# Designing a minibinder for the bacterial transcription elongation factor GreA/GreB C-terminal domain-containing protein

Target: MPSVDVQKEGGIMSFYFLREDFGKLNAQIAEINARIKQIGKEMGASCQEGAETFHDNFAYEDGERQQQMWSVLLRELMEINNNAAIIDAAASADRVDIGSCVTICDVRTGEEKKLRIGSYRVFENHGTVSYNAPLGRMLLGAKEGEVVVGEIAGKEKKFEILSID

Starting binder: NNISEIEIFEYVRDVLPNQNPSEIVEIFELVIDYVQSVEVLPDEDPEDILEDLAKEFPGKSPEEIIKFLEELN

A model of the two together, with the target as the first chain:
């Protein structure tokens, strides 16, 4: 595990979610369930067309493989859902926390970027990075004016925290 | 400039044709962490990030790919 402690307390792991992001997790689970169901319908149709060629067997076997892959992913997301702890964004902006909107400046290039520290999983949200992702872990807990140093993609990165909203 | 979690999963599945679903999902989750960190940086396109990562996969076992990705994260 990264530096963020996800260790169990009393045998329970918690994955932190802002309320709005928890809704997105449930939506993703529903979409994957629908994909698994659709694959099952396609497999059923393949069997009903008759088995006079080996092509029908390949299509059915491919459907089984696809269902297995989606089912493993579904199980992982359901585990996250079952162990999620819903939190509110911090009221104070003294330090970067889950839900903070942060403006950072790449010290080497001078380029500024505005981003939000998001939940354990981030889906289709521009400019949001999970608190558990490398950049999120790097920024979490930093103060306004602090320069954080870390490694992303094997490259050293230095960011100044310009503001925390 | 955004790519969905489903799209990334499909890409990882397609570039790794081996048949072990649990390894594919584990690799996918590491790829998600990496892509999310890099795509918020200036000058990064998530599709280009995925293509560059995929260049490192040929010739590696799933275990080697996992270790490689863990070192990036």
């Amino acid at each position: 595990m990264p530096s963020v402690d996800v260790q169990k307390e009393g045998g329970i792991m918690s994955f932190y979610f802002l309320r709005e992001d928890f809704g997105k997790l449930n939506a993703q689970i529903a979409e994957i369930n629908a994909r698994i169901k659709q694959i099952g319908k396609e497999m059923g149709a393949s069997c009903q067309e008759g088995a006079e060629t080996f092509h029908d067997n390949f299509a059915y076997e491919d459907g089984e493989r696809q269902q297995q892959m989606w089912s493993v992913l579904l199980r992982e997301l359901m585990e996250i859902n079952n162990n999620a702890a819903i939190i509110d964004a911090a009221a104070s902006a003294d330090r970067v926390d889950i839900g903070s909107c942060v403006t950072i400046c790449d010290v080497r290039t001078g380029e500024e970027k505005k981003l939000r520290i998001g939940s354990y999983r981030v889906f289709e949200n521009h400019g949001t990075v999970s608190y558990n992702a490398p950049l999120g872990r790097m920024l979490l807990g930093a103060k306004e004016g602090e320069v954080v140093v870390g490694e992303i993609a094997g490259k050293e990165k230095k960011f100044e925290i310009l503001s925390i909203d | 400039n955004n790519i969905s979690e489903i799209e990334i999963f499909e890409y990882v599945r397609d570039v790794l044709p081996n048949q072990n679903p649990s390894e594919i999902v584990e690799i996918f989750e590491l790829v998600i962490d990496y892509v999310q960190s890099v795509e918020v940086l200036p000058d990064e396109d998530p599709e280009d990030i995925l293509e560059d990562l995929a260049k490192e996969f040929p010739g590696k076992s799933p275990e080697e790919i996992i270790k490689f990705l863990e070192e990036l994260n």

All structures and binding changes here are computational predictions, not experimental observations.

## 1. R13I and S37L

Problem: Binder R13 hydrogen-bonds to target Q66 and touches M69; binder S37 meets target P134 and hydrogen-bonds to the L135 backbone. Do R13I and S37L together improve or worsen predicted binding?

Solution: They improve it, and this mutant becomes the incumbent, the best design so far. I13 touches target M69 and W70 and makes a backbone hydrogen bond to R65, while L37 rests against target L135 and I152. Both patches probably suit hydrophobic side chains, though neither mutation can be credited alone.

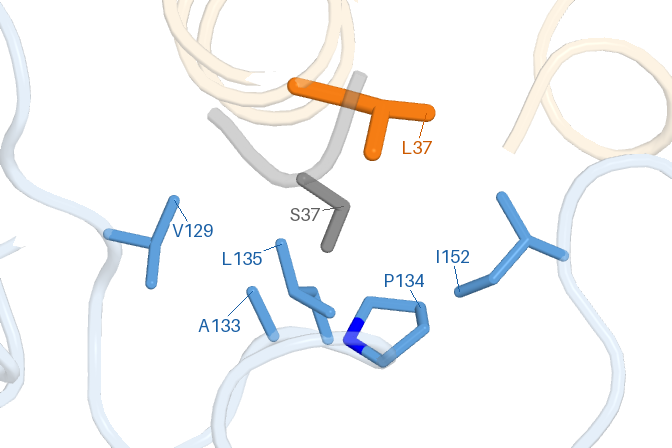
S37L near target P134, L135 and I152, with the old side chain gray, the new one orange and target residues blue. Only one of the repeated predictions is pictured each time, with dashes for its possible hydrogen bonds; the text follows the consensus of the predictions, so the two can differ.

## 2. S4Y and F9W

Problem: Binder S4, in a loop, has no stable partner; F9, in helix 1, lies against target M69, W70 and L73. A colleague expects S4Y with F9W to weaken binding. Does the prediction agree?

Solution: Yes, so the incumbent stays. Y4 only grazes target N125, and W9 keeps W70 and L73 but loses M69. The larger ring may fit poorly, but the mutations' effects cannot be separated.

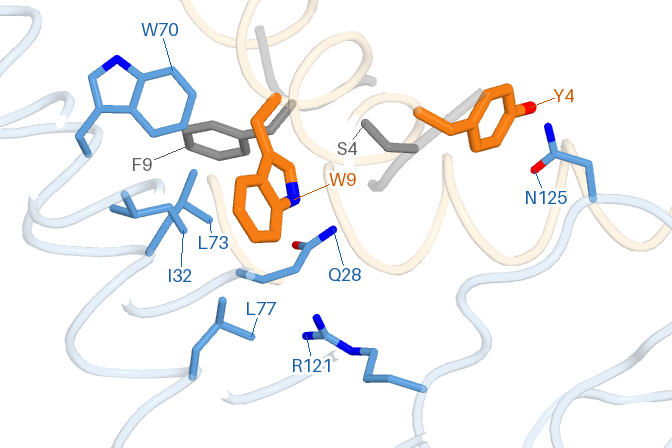
F9W and S4Y, with target W70, L73 and N125.

## 3. I6L

Problem: In helix 1, binder I6 touches target Q28, E31, I32, R35 and W70. How does I6L look for predicted binding?

Solution: Unremarkable: it is about unchanged, and the mutation is not kept. Leucine retains these partners except R35, as seems reasonable for an equally large hydrophobic side chain.

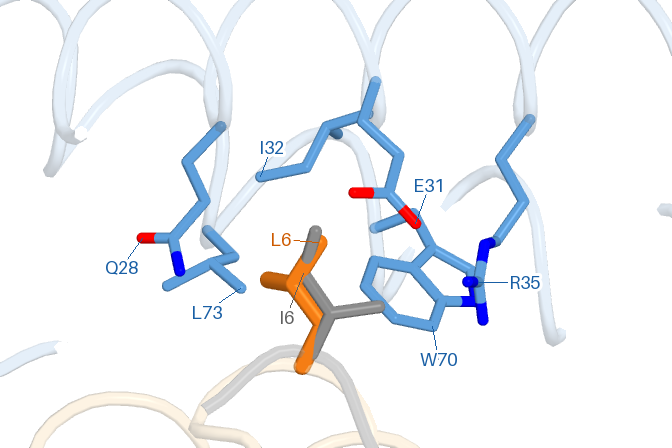
I6L among target Q28, E31, I32, R35 and W70.

## 4. F28Y

Problem: Binder F28, in helix 2, leans on target L73. What is the expected effect of F28Y?

Solution: It is expected to enhance binding, and the mutant becomes the incumbent. Y28 keeps L73 and hydrogen-bonds to target R121. The added hydroxyl probably helps by reaching a polar partner without sacrificing the ring's contact.

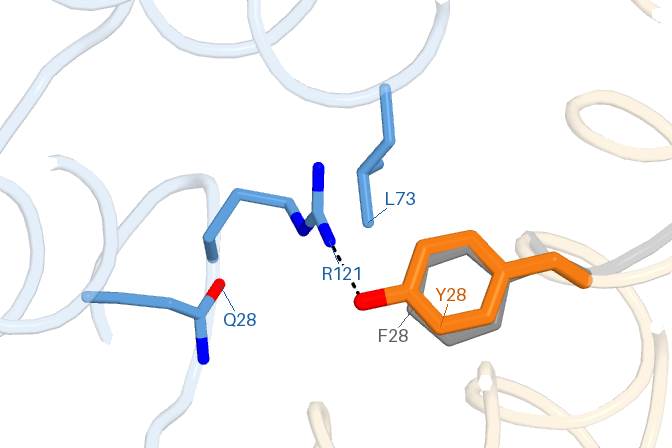
F28Y beside target L73 and R121.

## 5. I24A

Problem: Binder I24, in helix 2, touches target M69. Does I24A leave predicted binding better or worse than the incumbent's?

Solution: Worse, so I24 stays. Alanine still reaches M69 but presumably buries less of it. Farther away, binder L37 loses target I152, and binder N73 loses its backbone hydrogen bond with target A153.

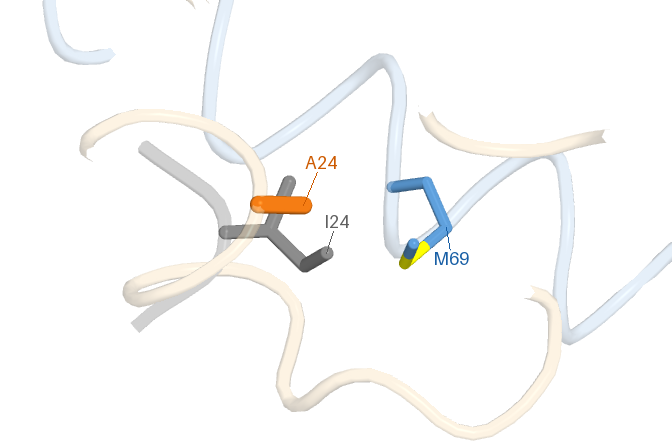
I24A next to target M69.

## 6. E10V

Problem: Binder E10, in helix 1, forms a salt bridge with target R35 and touches W70. Is a colleague right to expect weaker binding from E10V?

Solution: Yes, according to the prediction, and E10 is retained. Valine still meets W70 but cannot pair with the positive R35. Losing that salt bridge is the likely cost.

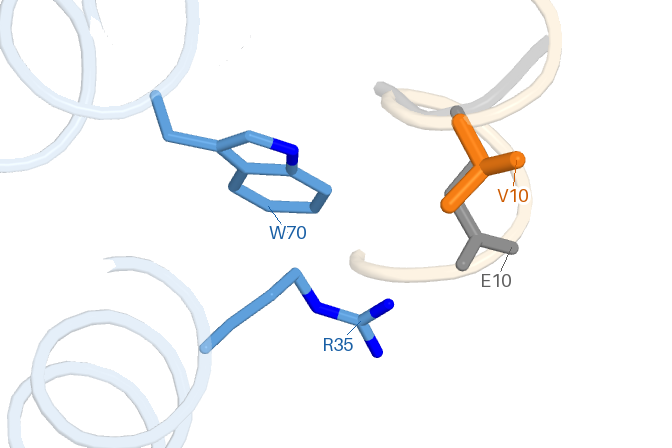
E10V with target R35 and W70.

## 7. I6T and Y28D

Problem: Binder I6 contacts target Q28, I32, R35 and W70; binder Y28 touches target L73 and hydrogen-bonds to R121. How do I6T and Y28D look together?

Solution: Poor: predicted binding deteriorates, and neither is kept. T6 hydrogen-bonds to target E31 but loses R35, while D28 forms a salt bridge with R121 but loses L73. The new polar bonds may not repay the reduced hydrophobic packing.

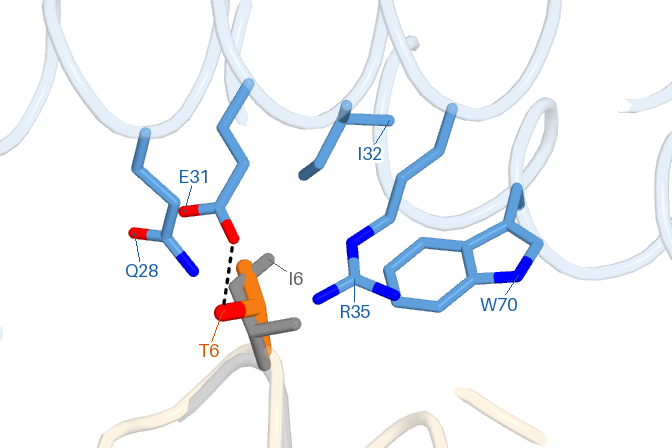
I6T near target Q28, E31, I32, R35 and W70.

## 8. E5N and I24Q

Problem: Binder E5, in helix 1, rests against target F123, and binder I24 against target M69. What effect is expected from E5N with I24Q?

Solution: Binding is expected to fall sharply, so the incumbent stands. N5 trades F123 for a hydrogen bond to the target's V122 backbone; Q24 still touches M69. A polar amide may suit that methionine poorly, though E5N could contribute just as much.

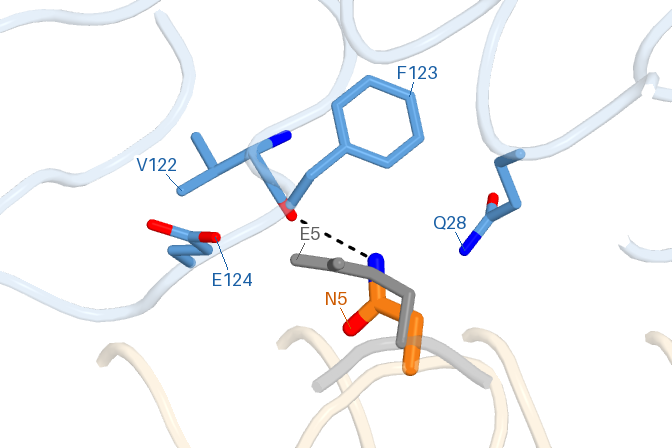
E5N beside target V122, F123 and E124.

## 9. Q36R

Problem: Binder Q36, in helix 2, hydrogen-bonds to the backbone of target S130. Is Q36R predicted to bind better or worse?

Solution: Neither; it looks about equal, and Q36 stays. Arginine loses the bond and only brushes target V122, T128 and V129, suggesting that the S130 bond is dispensable.

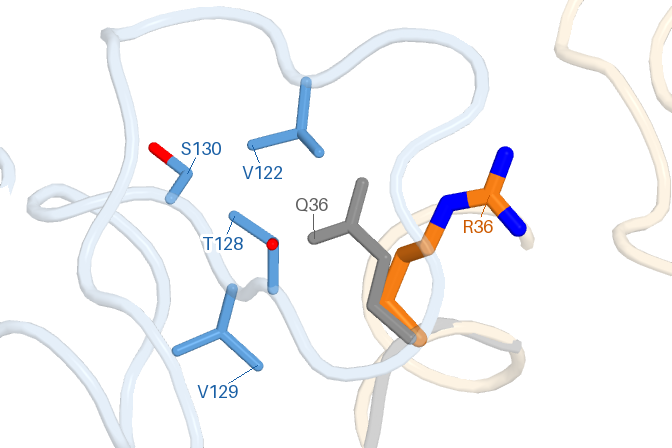
Q36R near target V122, T128, V129 and S130.

## 10. I6T and Q36M

Problem: Binder I6 touches target Q28, I32, R35 and W70, and binder Q36 bonds to the target's S130 backbone. A colleague suspects that I6T with Q36M weakens binding. Is that the prediction?

Solution: It is, and both are dropped. T6 again gains a hydrogen bond to target E31 and loses R35; M36 exchanges S130 for contact with target V129. Both mutants containing I6T fare worse, which casts suspicion on threonine without isolating it.

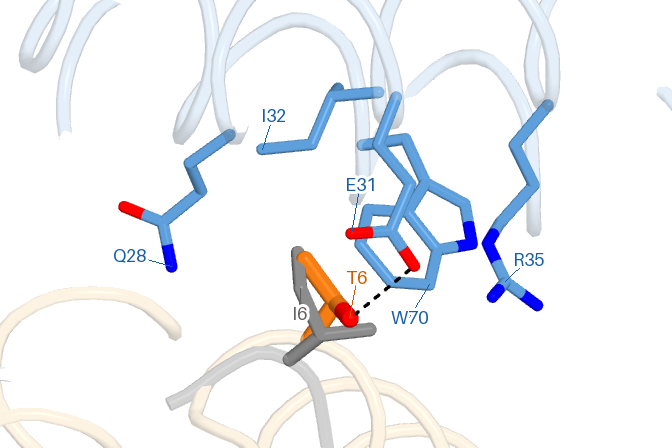
I6T with target E31, I32, R35 and W70.

## 11. F9E

Problem: Binder F9 sits against target M69, W70 and L73. How does F9E look for binding?

Solution: Very poor: predicted binding deteriorates greatly, and F9 remains. The mutant cannot be placed reliably on the target, so its contacts are unknown. Replacing an aromatic ring with a charge on this hydrophobic patch probably removes a central anchor.

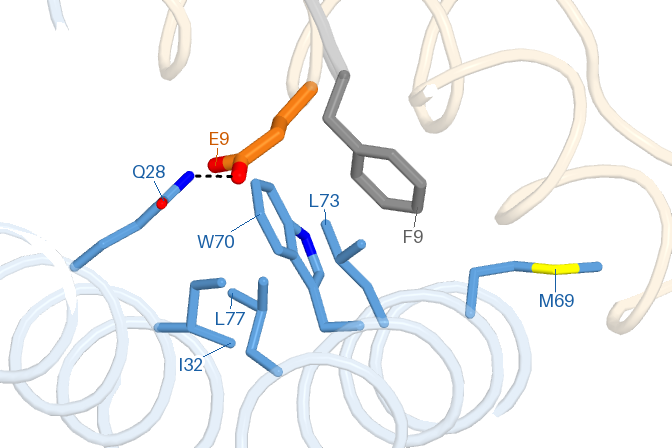
F9E with target M69, W70 and L73.

## 12. Q36E

Problem: Binder Q36 has the backbone of target S130 as its hydrogen-bond partner. Briefly, what should Q36E do to binding?

Solution: No real effect is expected, and the incumbent is unchanged. Glutamate keeps the bond and also touches target V122. Since arginine is tolerated too, charge seems to matter little here.

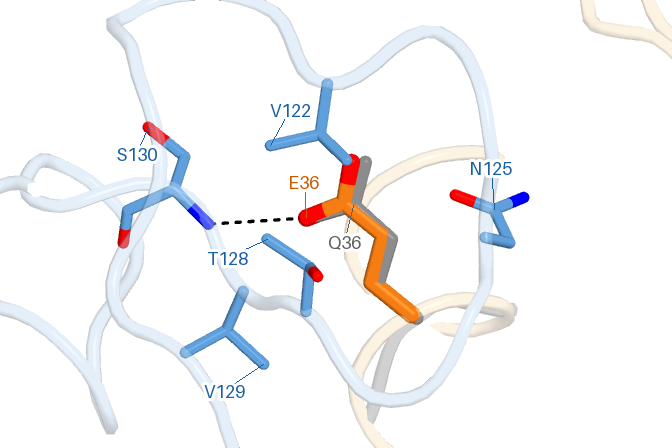
Q36E near target V122 and S130.

## 13. E29N

Problem: Binder E29, in helix 2, lies near target E76, which is also negative. Does E29N make predicted binding better or worse?

Solution: Neither, so it is not adopted. Asparagine replaces the apparent repulsion with a hydrogen bond to E76. The contacts do not explain why this brings no gain.

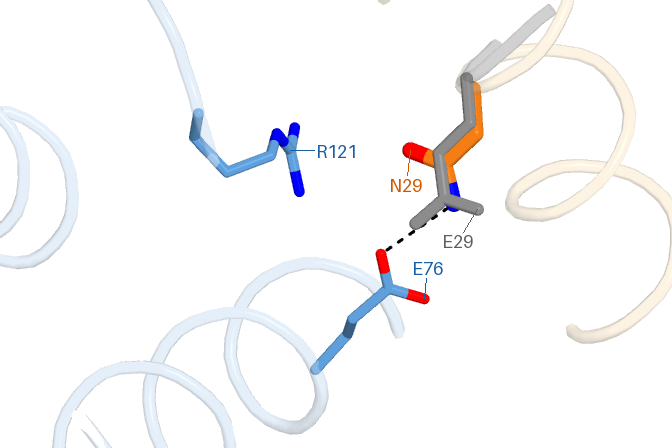
E29N with target E76 and R121.

## 14. S4W and P21R

Problem: Binder S4 grazes target E124, while binder P21, in helix 2, meets target Q68, M69 and V72. Is a colleague right that S4W with P21R should weaken binding?

Solution: Yes, the predicted loss is large, and neither is kept. W4 touches target N125. R21 retains only V72 and brings its positive charge near target R75. Lost packing and repulsion are plausible causes, although S4W may share the blame.

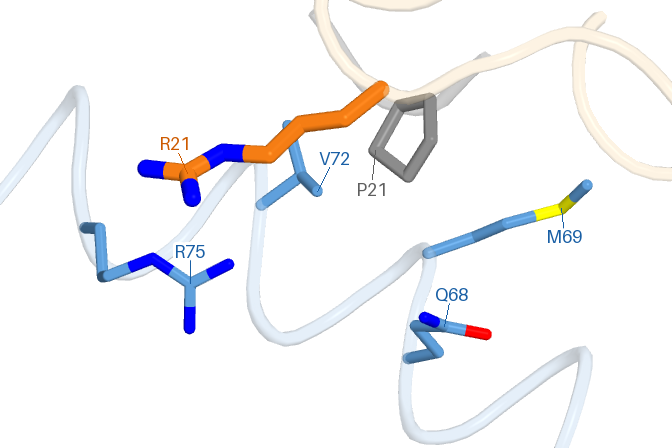
P21R near target Q68, M69, V72 and R75.

## 15. P21T

Problem: Binder P21 nestles against target Q68, M69 and V72. How does P21T look on its own?

Solution: Poor: predicted binding declines, so proline stays. Threonine has the same partners, leaving the loss unexplained by its contacts. Proline's rigid, nonpolar ring may fit better or help set the helix in place.

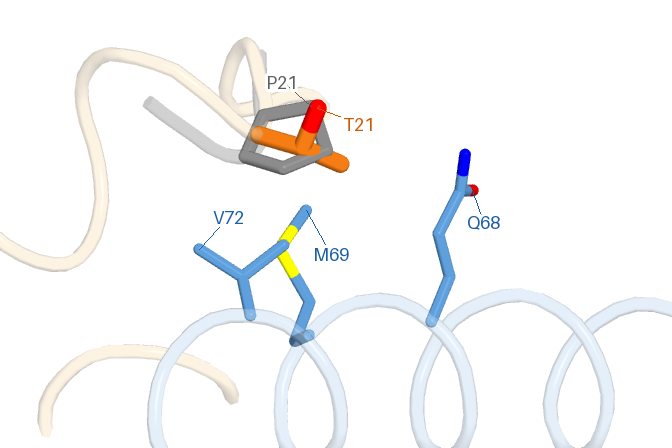
P21T against target Q68, M69 and V72.

## 16. Q36H

Problem: Binder Q36 hydrogen-bonds to the target backbone at S130. What is the expected effect of Q36H?

Solution: It is expected to diminish binding and is discarded. Histidine touches target V122 and N125 instead. Losing the S130 bond is an insufficient explanation, since Q36R loses it harmlessly; perhaps a rigid ring fits less easily than a flexible chain.

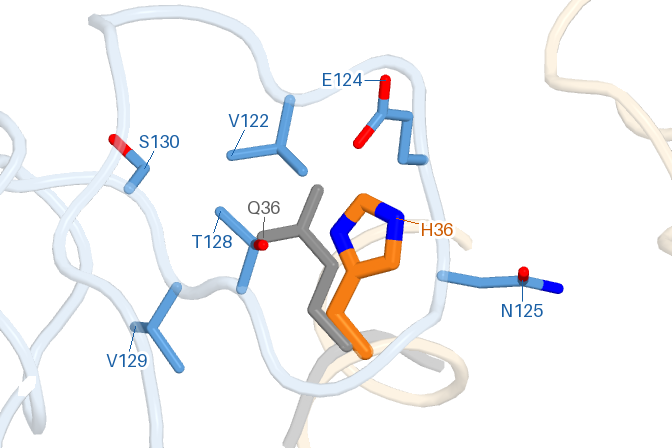
Q36H near target V122, N125 and S130.

## 17. I6L

Problem: Binder I6 touches target Q28, I32, R35 and W70 in an incumbent that now carries F28Y. Is I6L predicted to bind better or worse here?

Solution: Better, and this mutant becomes the incumbent. Leucine exchanges R35 for target E31, while binder V25 regains target L73 and binder Q36 engages target V122. The same mutation is neutral in mutant 3, so its benefit may depend on Y28, though variation between predictions could also contribute.

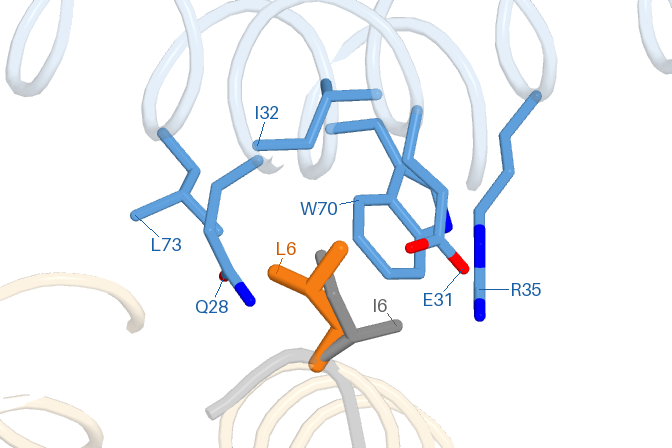
I6L with target Q28, E31, I32 and W70.

## 18. V25L

Problem: Binder V25, in helix 2, contacts target V72, L73 and E76. A colleague expects V25L to bind more poorly. Does the prediction agree?

Solution: Yes, and valine is retained. Leucine keeps the same partners, but binder Q36 loses its hydrogen bond to the target's V122 backbone and binder L41 loses target K113. The extra bulk may nudge the helix out of position.

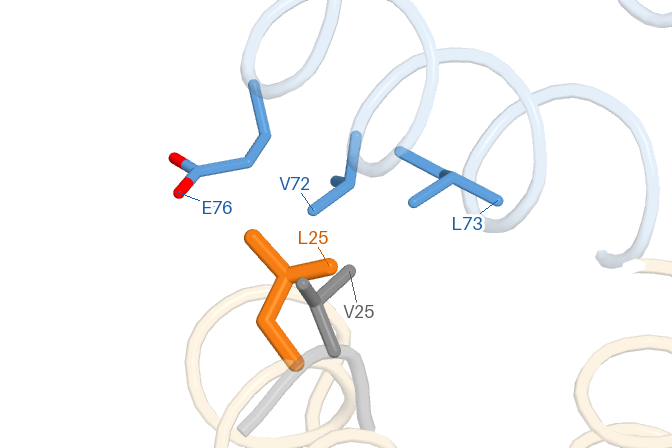
V25L against target V72, L73 and E76.

## 19. I3V

Problem: Binder I3, in the N-terminal loop, has no lasting contact with the target. How does I3V look for binding?

Solution: Poor: predicted binding deteriorates, and I3 stays. Valine has no stable partner either, so direct contacts give no explanation. Binder Q36, L37 and N73 lose interactions with target V122, I152 and A153, respectively, hinting at an indirect effect.

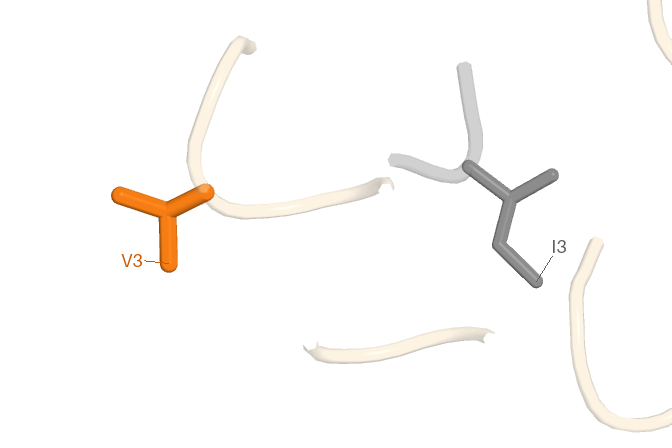
I3V, with the old binder laid onto the new pose and no target residue near enough to draw.

## What the predictions favor

The best design is mutant 17, which carries I6L, R13I, F28Y and S37L. It has a confidently modelled interface and is predicted to bind far better than the starting binder.

Final binder: NNISELEIFEYVIDVLPNQNPSEIVEIYELVIDYVQLVEVLPDEDPEDILEDLAKEFPGKSPEEIIKFLEELN

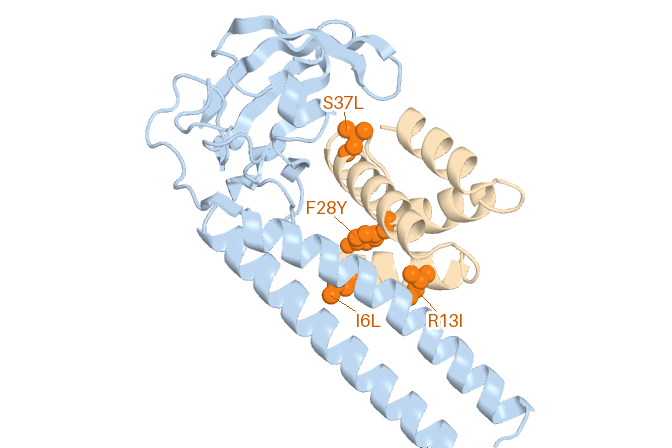
The final complex, with the target pale blue, the binder pale orange and side chains that differ from the start as orange spheres.

The predictions favor hydrophobic coverage of the target's helical patch around I32, M69, W70, V72 and L73. On the binder, that means phenylalanine at 9, leucine at 6, isoleucine at 13 and 24, and compact proline and valine at 21 and 25. A second hydrophobic patch, including target L115, L135, I152 and F159, receives binder L37, V40 and L41. Support for I13 and L37 is joint, and V40 and L41 are untested.

At the polar margins, the predictions favor glutamate at binder position 10, paired with target R35, and tyrosine at 28, although its hydrogen bond to target R121 is absent from the final model. Binder position 29 accepts glutamate or asparagine, and 36 accepts glutamine, glutamate or arginine.

They disfavor a negative charge at binder position 9, shrinking 24, enlarging 25, replacing P21, histidine at 36 and valine at 3 or 10. Mutants that trade hydrophobic packing for new polar bonds also tend to fare worse in the predictions.